Interviewer: How does an antibody grip a surface where an exposed tryptophan and small aliphatic side chains lie among arginines and carboxylates? That is the problem posed by this site on acylphosphatase from Xanthomonas euvesicatoria pv. vesicatoria.

The target is: MQAARFVVSGVVQGVWYRASTRQRAVALGLVGHARNQADGSVEVVAAGSAAALDALEAWLWQGPPAATVAAVTRTACAVPPTEDFVTG

The starting Fv, numbered sequentially along each chain, is: VH: EVQLVQSGAEVKKPGESLKISCKGSGYTFTYDLAGWVRQMPGKGLEWMGMIDPGDSETYYSEKFKVQVTISADKSISTAYLQWSSLKASDTAMYYCARWLSYGGRLGFYWGQGTLVTVSS VL: DIVMTQTPLSLSVTPGQPASISCRSSQSLQVGGVNNLLHWYLQKPGQSPQLLIYEASNRASGVPDRFSGSGSGTDFTLKISRVEAEDVGVYYCMQTIQPPYTFGQGTKVEIK

Predicted structure:
Amino acid sequence: MQAARFVVSGVVQGVWYRASTRQRAVALGLVGHARNQADGSVEVVAAGSAAALDALEAWLWQGPPAATVAAVTRTACAVPPTEDFVTG
Amino acid sequence: EVQLVQSGAEVKKPGESLKISCKGSGYTFTYDLAGWVRQMPGKGLEWMGMIDPGDSETYYSEKFKVQVTISADKSISTAYLQWSSLKASDTAMYYCARWLSYGGRLGFYWGQGTLVTVSS
Amino acid sequence: DIVMTQTPLSLSVTPGQPASISCRSSQSLQVGGVNNLLHWYLQKPGQSPQLLIYEASNRASGVPDRFSGSGSGTDFTLKISRVEAEDVGVYYCMQTIQPPYTFGQGTKVEIK
């Protein structure tokens, strides 16, 4: 089990980005969270297989139809102490 | 076990307001998404929109965006669908459909439906 | 919006015979190279929809093994190996890859 932290910038708040990320992450078998940041970005922390994390990253560049994604940055992180994927 | 219980059938006149509800019980959720589906008499299923109860962010199908308001009260596990002014064309069955994690699995669960009749 | 197209729109089947329903989407429903966010529901007369198959091929809990789903990407099939009287109703496919979520038009299955 690996974990990664993604920071997503662009027009990504108020466009259903966090809920869509949760939906995709759960479909990929990932746990973690998606949260809005004060600077307008969305933080995504996810844990699971390397393949699932790569698939999530690819989707984060697209986002839901209303989003405009400018950048996705990925860093390694600790596995979150959770058995689910939540939005905050 | 898992239950989604909707408020009872409604008979209304055009121009009246209405708020119907969907309460979840019988489980502990880490999180859910609450949606609404319309079925007009003799017709298929139409997804209307949904709400994330955690932050009240909503998504509406374009068809329904200005027709209804979707809201939720996380503290009592209840989602709502509301009209400010009903039309006869709003006569339909309305299903609550919630995307829930239960027993380690994600699934869509359905309420029993609320029949709304708007007679001219 | 993703358009979901079911064929046929109605089906009249002799009890014990197989049935097959097709669902096509206007966009790929595949995630992660293997998961397809396509689901099948049955709405029996007078009831709310019930989940039969999730993610294209997985039977929901309590669903008999005469129901099976297959397909990927844009083309999906629901099969009933031997139709029983309790299987009558309207079958819908639904995509959840992106909002707005959309349903097929429904396939009404009747006993001949």

Designer: It has to cover the nonpolar patches without stranding the charges. Every structure and binding effect here is computed rather than measured.

Interviewer: What comes of heavy R105→K with light I97→L and P99→A?

Designer: Predicted affinity increases, and this becomes the template. In CDR-L3, L97 still rests against target R24 but loses a backbone hydrogen bond, while A99 only grazes target W16, which proline leaned on. Heavy 105 has no stable contact either way. These contacts don't explain the gain.

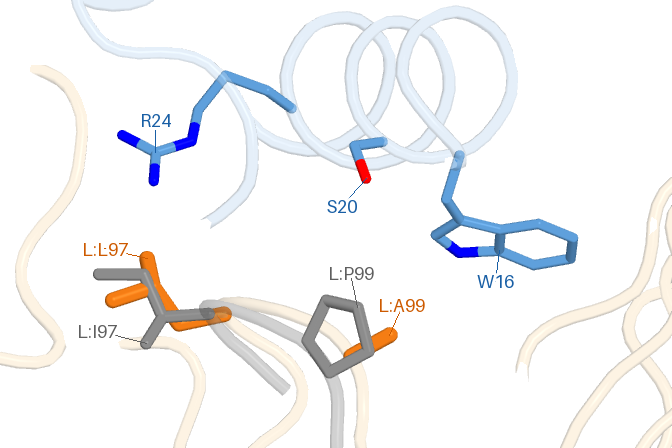
Light P99→A and I97→L near target W16, S20 and R24, with old side chains gray, new ones orange and target residues blue. Here and below, any dashes link polar atoms that lie close in one sampled model; the discussion ignores those that don't recur across predictions.

Interviewer: And heavy G54→S, G104→R and L106→Q?

Designer: Predicted binding is about the same, so the template stays. Heavy S54 brushes target T87, heavy R104 hydrogen-bonds to the target G29 backbone, and heavy Q106 keeps leucine's contact with target V26. Losing the bond from heavy T30 to target D84 may offset the additions.

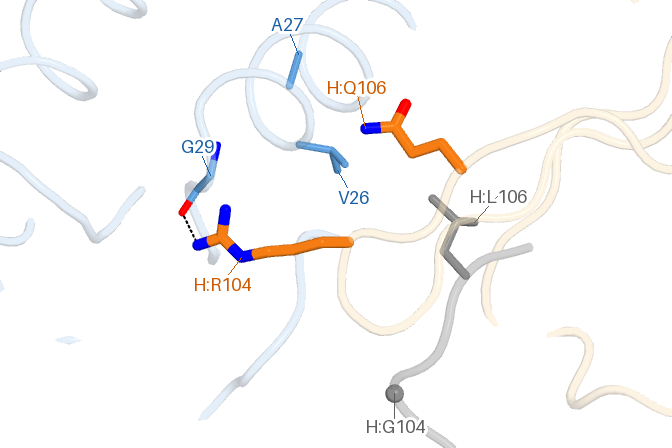
Heavy G104→R and L106→Q near target V26, A27 and G29, with the old binder overlaid on the new pose.

Interviewer: Suppose heavy G104→R comes with heavy W99→L?

Designer: The calculation again has no preference. The arginine reaches target G29 and V31, while heavy 99 trades a faint contact with target R22 for one with Q23. Neither substitution is kept.

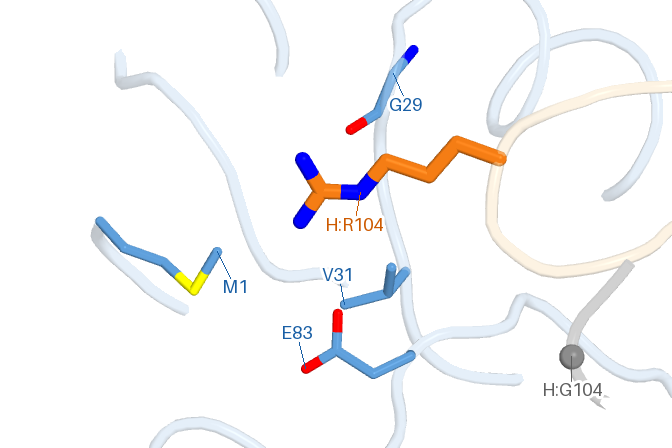
Heavy G104→R near target G29, V31 and E83, with the old binder overlaid.

Interviewer: What about heavy Y102→K and L106→Q, in CDR-H3?

Designer: Expected affinity holds level, and the template stands. Lysine only skims target D84, where tyrosine had no lasting partner, and glutamine lies against target V26 as leucine did.

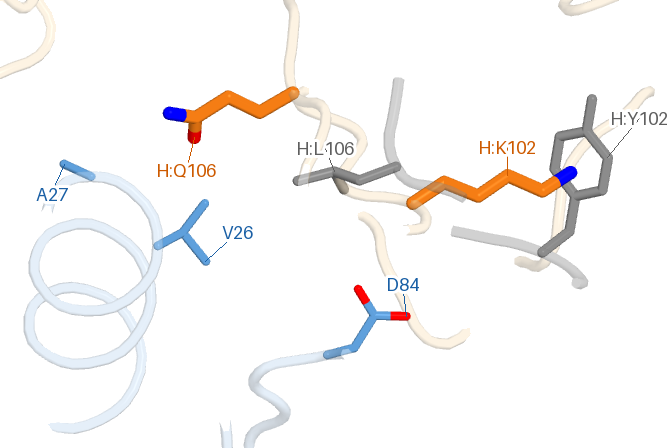
Heavy L106→Q and Y102→K near target V26, A27 and D84, with the old binder overlaid.

Interviewer: How do heavy T58→L and Y59→T fare with light L97→D?

Designer: They are predicted to impair binding. Light D97 gains a salt bridge and a backbone hydrogen bond to target R24, but heavy D52 loses its bond to target T87. Heavy 58 stays marginal, and heavy T59 still meets target W16, though threonine probably covers an indole less well than tyrosine.

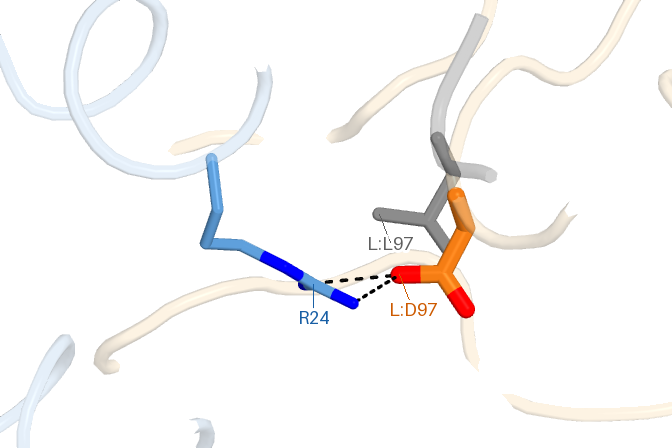
Light L97→D beside target R24.

Interviewer: And light V31→I, L97→M and A99→S?

Designer: That design is a far poorer predicted binder. In the template, light V31 nestles among target R24, A27 and L28, and light L97 also meets R24. Bulkier or longer groups may fit that helix badly, but the new complex is too uncertain to interpret.

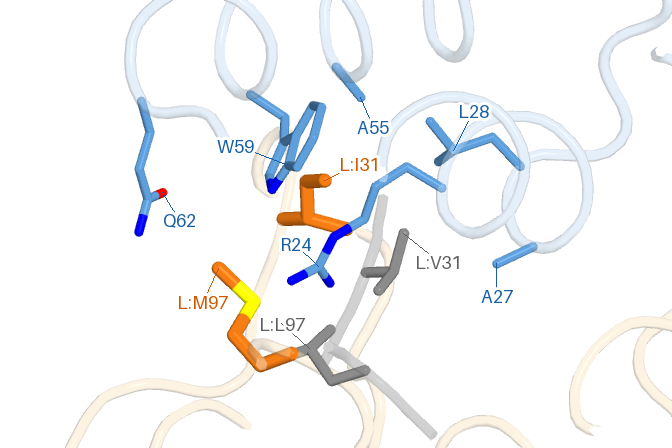
Light V31→I and L97→M, shown with target R24, A27, L28 and W59.

Interviewer: What of heavy T30→N, Y31→D and W99→Q?

Designer: Predicted affinity decreases. Heavy Q99 gains a hydrogen bond to target Q23, but heavy 30 loses its bond to target D84, and heavy D52 its bond to target T87. Heavy D31 offers target R22 a backbone hydrogen bond in place of tyrosine's packing. The losses seem to dominate.

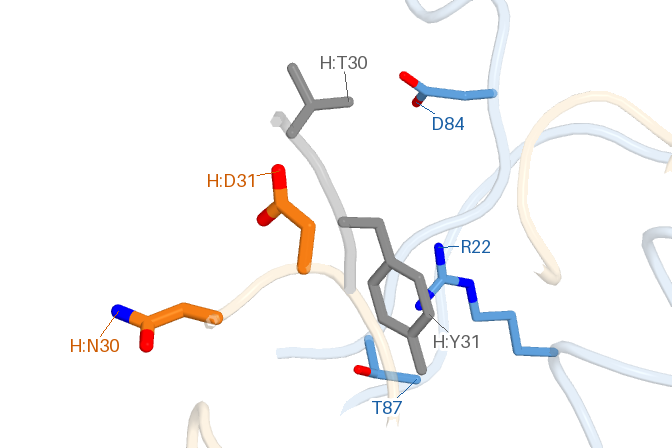
Heavy Y31→D and T30→N near target R22, D84 and T87.

Interviewer: Take heavy G54→S with F108→M.

Designer: Modelled binding is essentially unchanged, as is the template. Serine supplies a hydrogen bond to target T87 that glycine lacked, but heavy T30 loses its bond to target D84. Heavy 108 has no regular target contact either way.

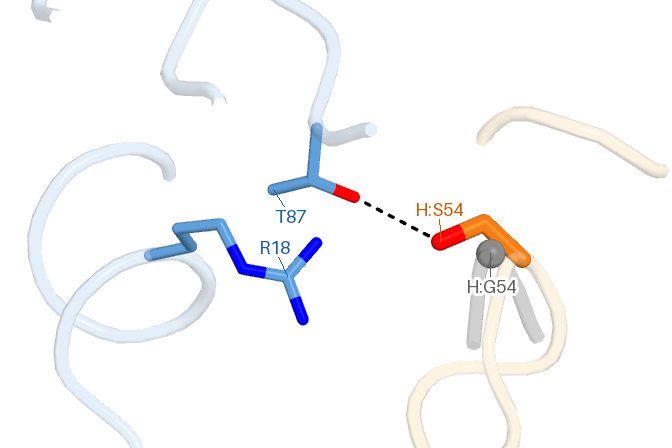
Heavy G54→S near target R18 and T87.

Interviewer: And heavy D55→E with light V31→Y?

Designer: The calculation strongly disfavors them. Lengthening the acid may disturb its salbridge partner, target R18, and tyrosine may overfill valine's niche. With no reliable pose, both ideas are conjecture.

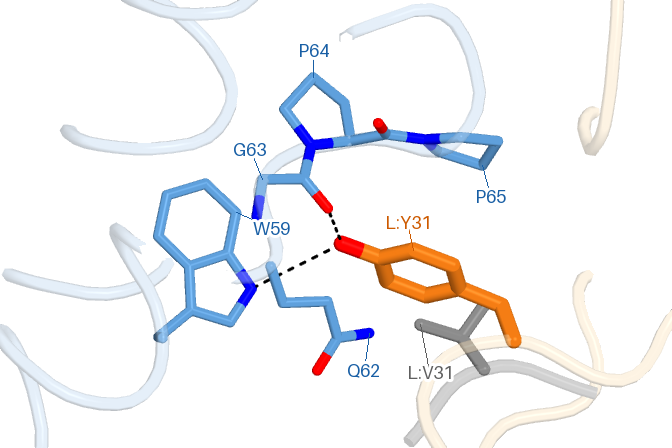
Light V31→Y with target W59, Q62 and P65, with the old binder overlaid.

Interviewer: What do heavy Y31→W and light Q98→T do?

Designer: They are expected to reduce affinity sharply. The tyrosine lay against target R22, and the glutamine just reached target P65. An indole may be too large there, but the model cannot place this binder dependably.

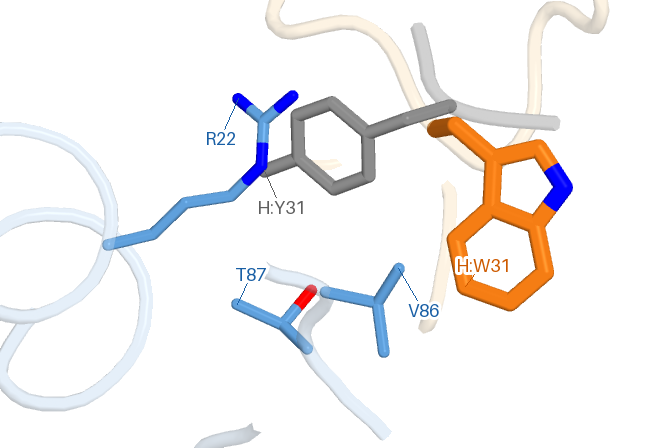
Heavy Y31→W with target R22, V86 and T87.

Interviewer: Suppose heavy Y102→K and L106→Q return with light G33→D?

Designer: This is a better predicted binder and the new template. The heavy pair alone was neutral, which points to light D33, at least in this combination. Neither it nor heavy K102 gains a stable contact, and heavy Q106 only grazes target V26 and A27. Longer-range attraction to the target's arginines is one possible reason.

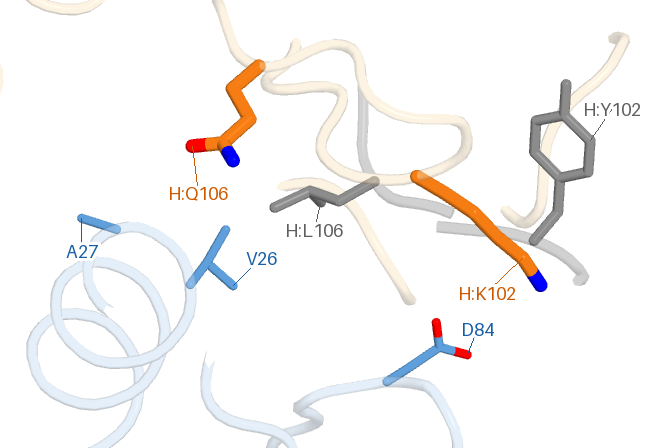
Heavy L106→Q and Y102→K beside target V26, A27 and D84, with the old binder overlaid.

Interviewer: How about heavy P53→M and G54→S, in CDR-H2?

Designer: Predicted affinity increases greatly, and both are carried forward. Heavy S54 hydrogen-bonds to target T87, and the backbones of heavy G103 and G104 bond to target D84. Heavy 53 has no steady partner before or after. Since earlier serine designs were neutral, replacing proline may help the loop settle, though no design isolates it.

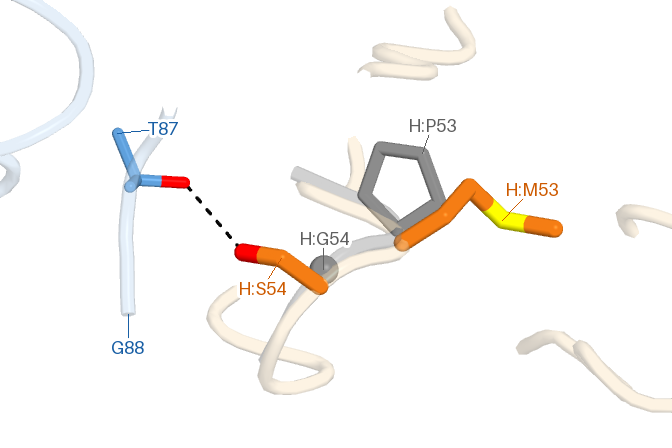
Heavy G54→S and P53→M near target T87 and G88.

Interviewer: And heavy W99→L with G107→R?

Designer: They are expected to enhance affinity and join the template. Leucine newly brushes target R22 and Q23, while arginine finds no lasting partner. The effect may be indirect: heavy S101 takes over bonding to target D84 from the two glycines, and heavy G104 pairs backbone to backbone with target E83.

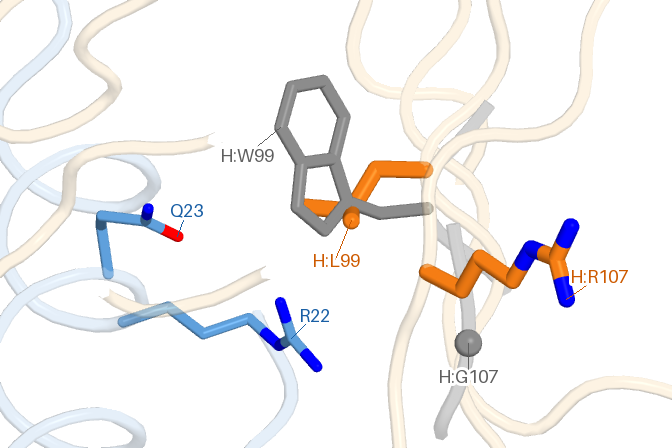
Heavy W99→L and G107→R near target R22 and Q23.

Interviewer: What happens with heavy D55→Y and light V31→N?

Designer: The calculation disfavors the pair, so the template stays. Tyrosine lies against target R18 and G88 but forfeits the salt bridge. Asparagine bonds to the target R24 backbone but gives up valine's contact with target A27. Either loss could be responsible.

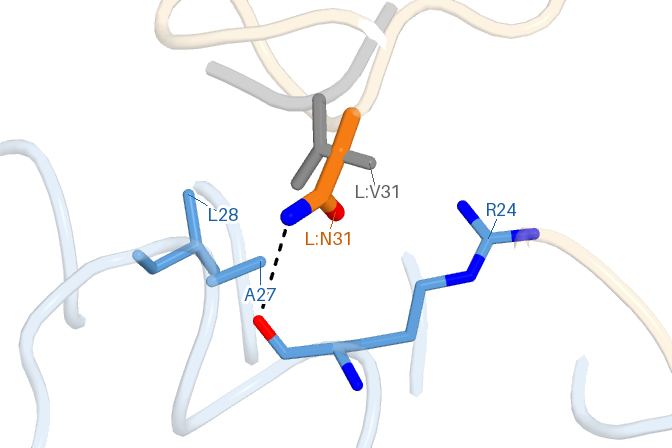
Light V31→N near target R24, A27 and L28.

Interviewer: Which design is best overall?

Designer: The one with heavy P53→M, G54→S, W99→L, Y102→K, R105→K, L106→Q and G107→R, plus light G33→D, I97→L and P99→A. It is a far better predicted binder than the start, with a confidently modelled interface.

Its sequence is: VH: EVQLVQSGAEVKKPGESLKISCKGSGYTFTYDLAGWVRQMPGKGLEWMGMIDMSDSETYYSEKFKVQVTISADKSISTAYLQWSSLKASDTAMYYCARLLSKGGKQRFYWGQGTLVTVSS VL: DIVMTQTPLSLSVTPGQPASISCRSSQSLQVGDVNNLLHWYLQKPGQSPQLLIYEASNRASGVPDRFSGSGSGTDFTLKISRVEAEDVGVYYCMQTLQAPYTFGQGTKVEIK

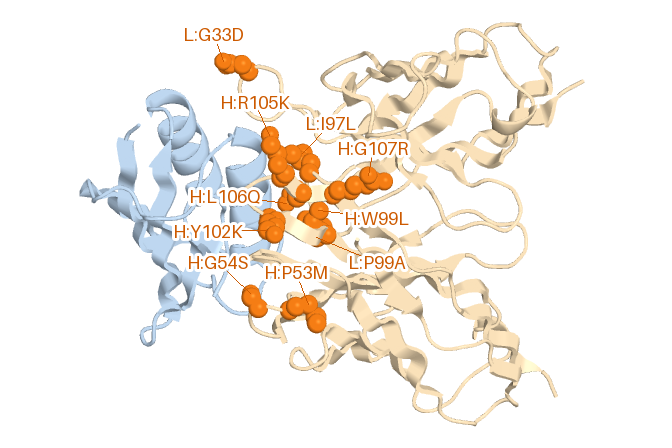
The whole complex, target pale blue and binder pale orange, with side chains that differ from the start as orange spheres.

Interviewer: So what does this target want?

Designer: The predictions favor nonpolar and aromatic cover for target W16 from heavy L33, M50 and Y59, and carboxylates at heavy D55 and E57 for target R18. Small polar groups suit the target's C-terminal stretch: heavy D52 and S54 for target T87, heavy T30 and S101 for target D84. Along the helix, heavy Y31 lies against target R22, heavy Q106 and light T96 hydrogen-bond to target Q23, and aliphatic light V31, L37 and L97 cover target R24, A27 and L28.

The favored designs also change loop positions with no stable contact, such as heavy 53 and light 33. Those replacing heavy Y31, D55 or Y59, or light V31, are all disfavored, although each carries other substitutions too. The predictions argue against trading established packing or a salt bridge for one more hydrogen bond.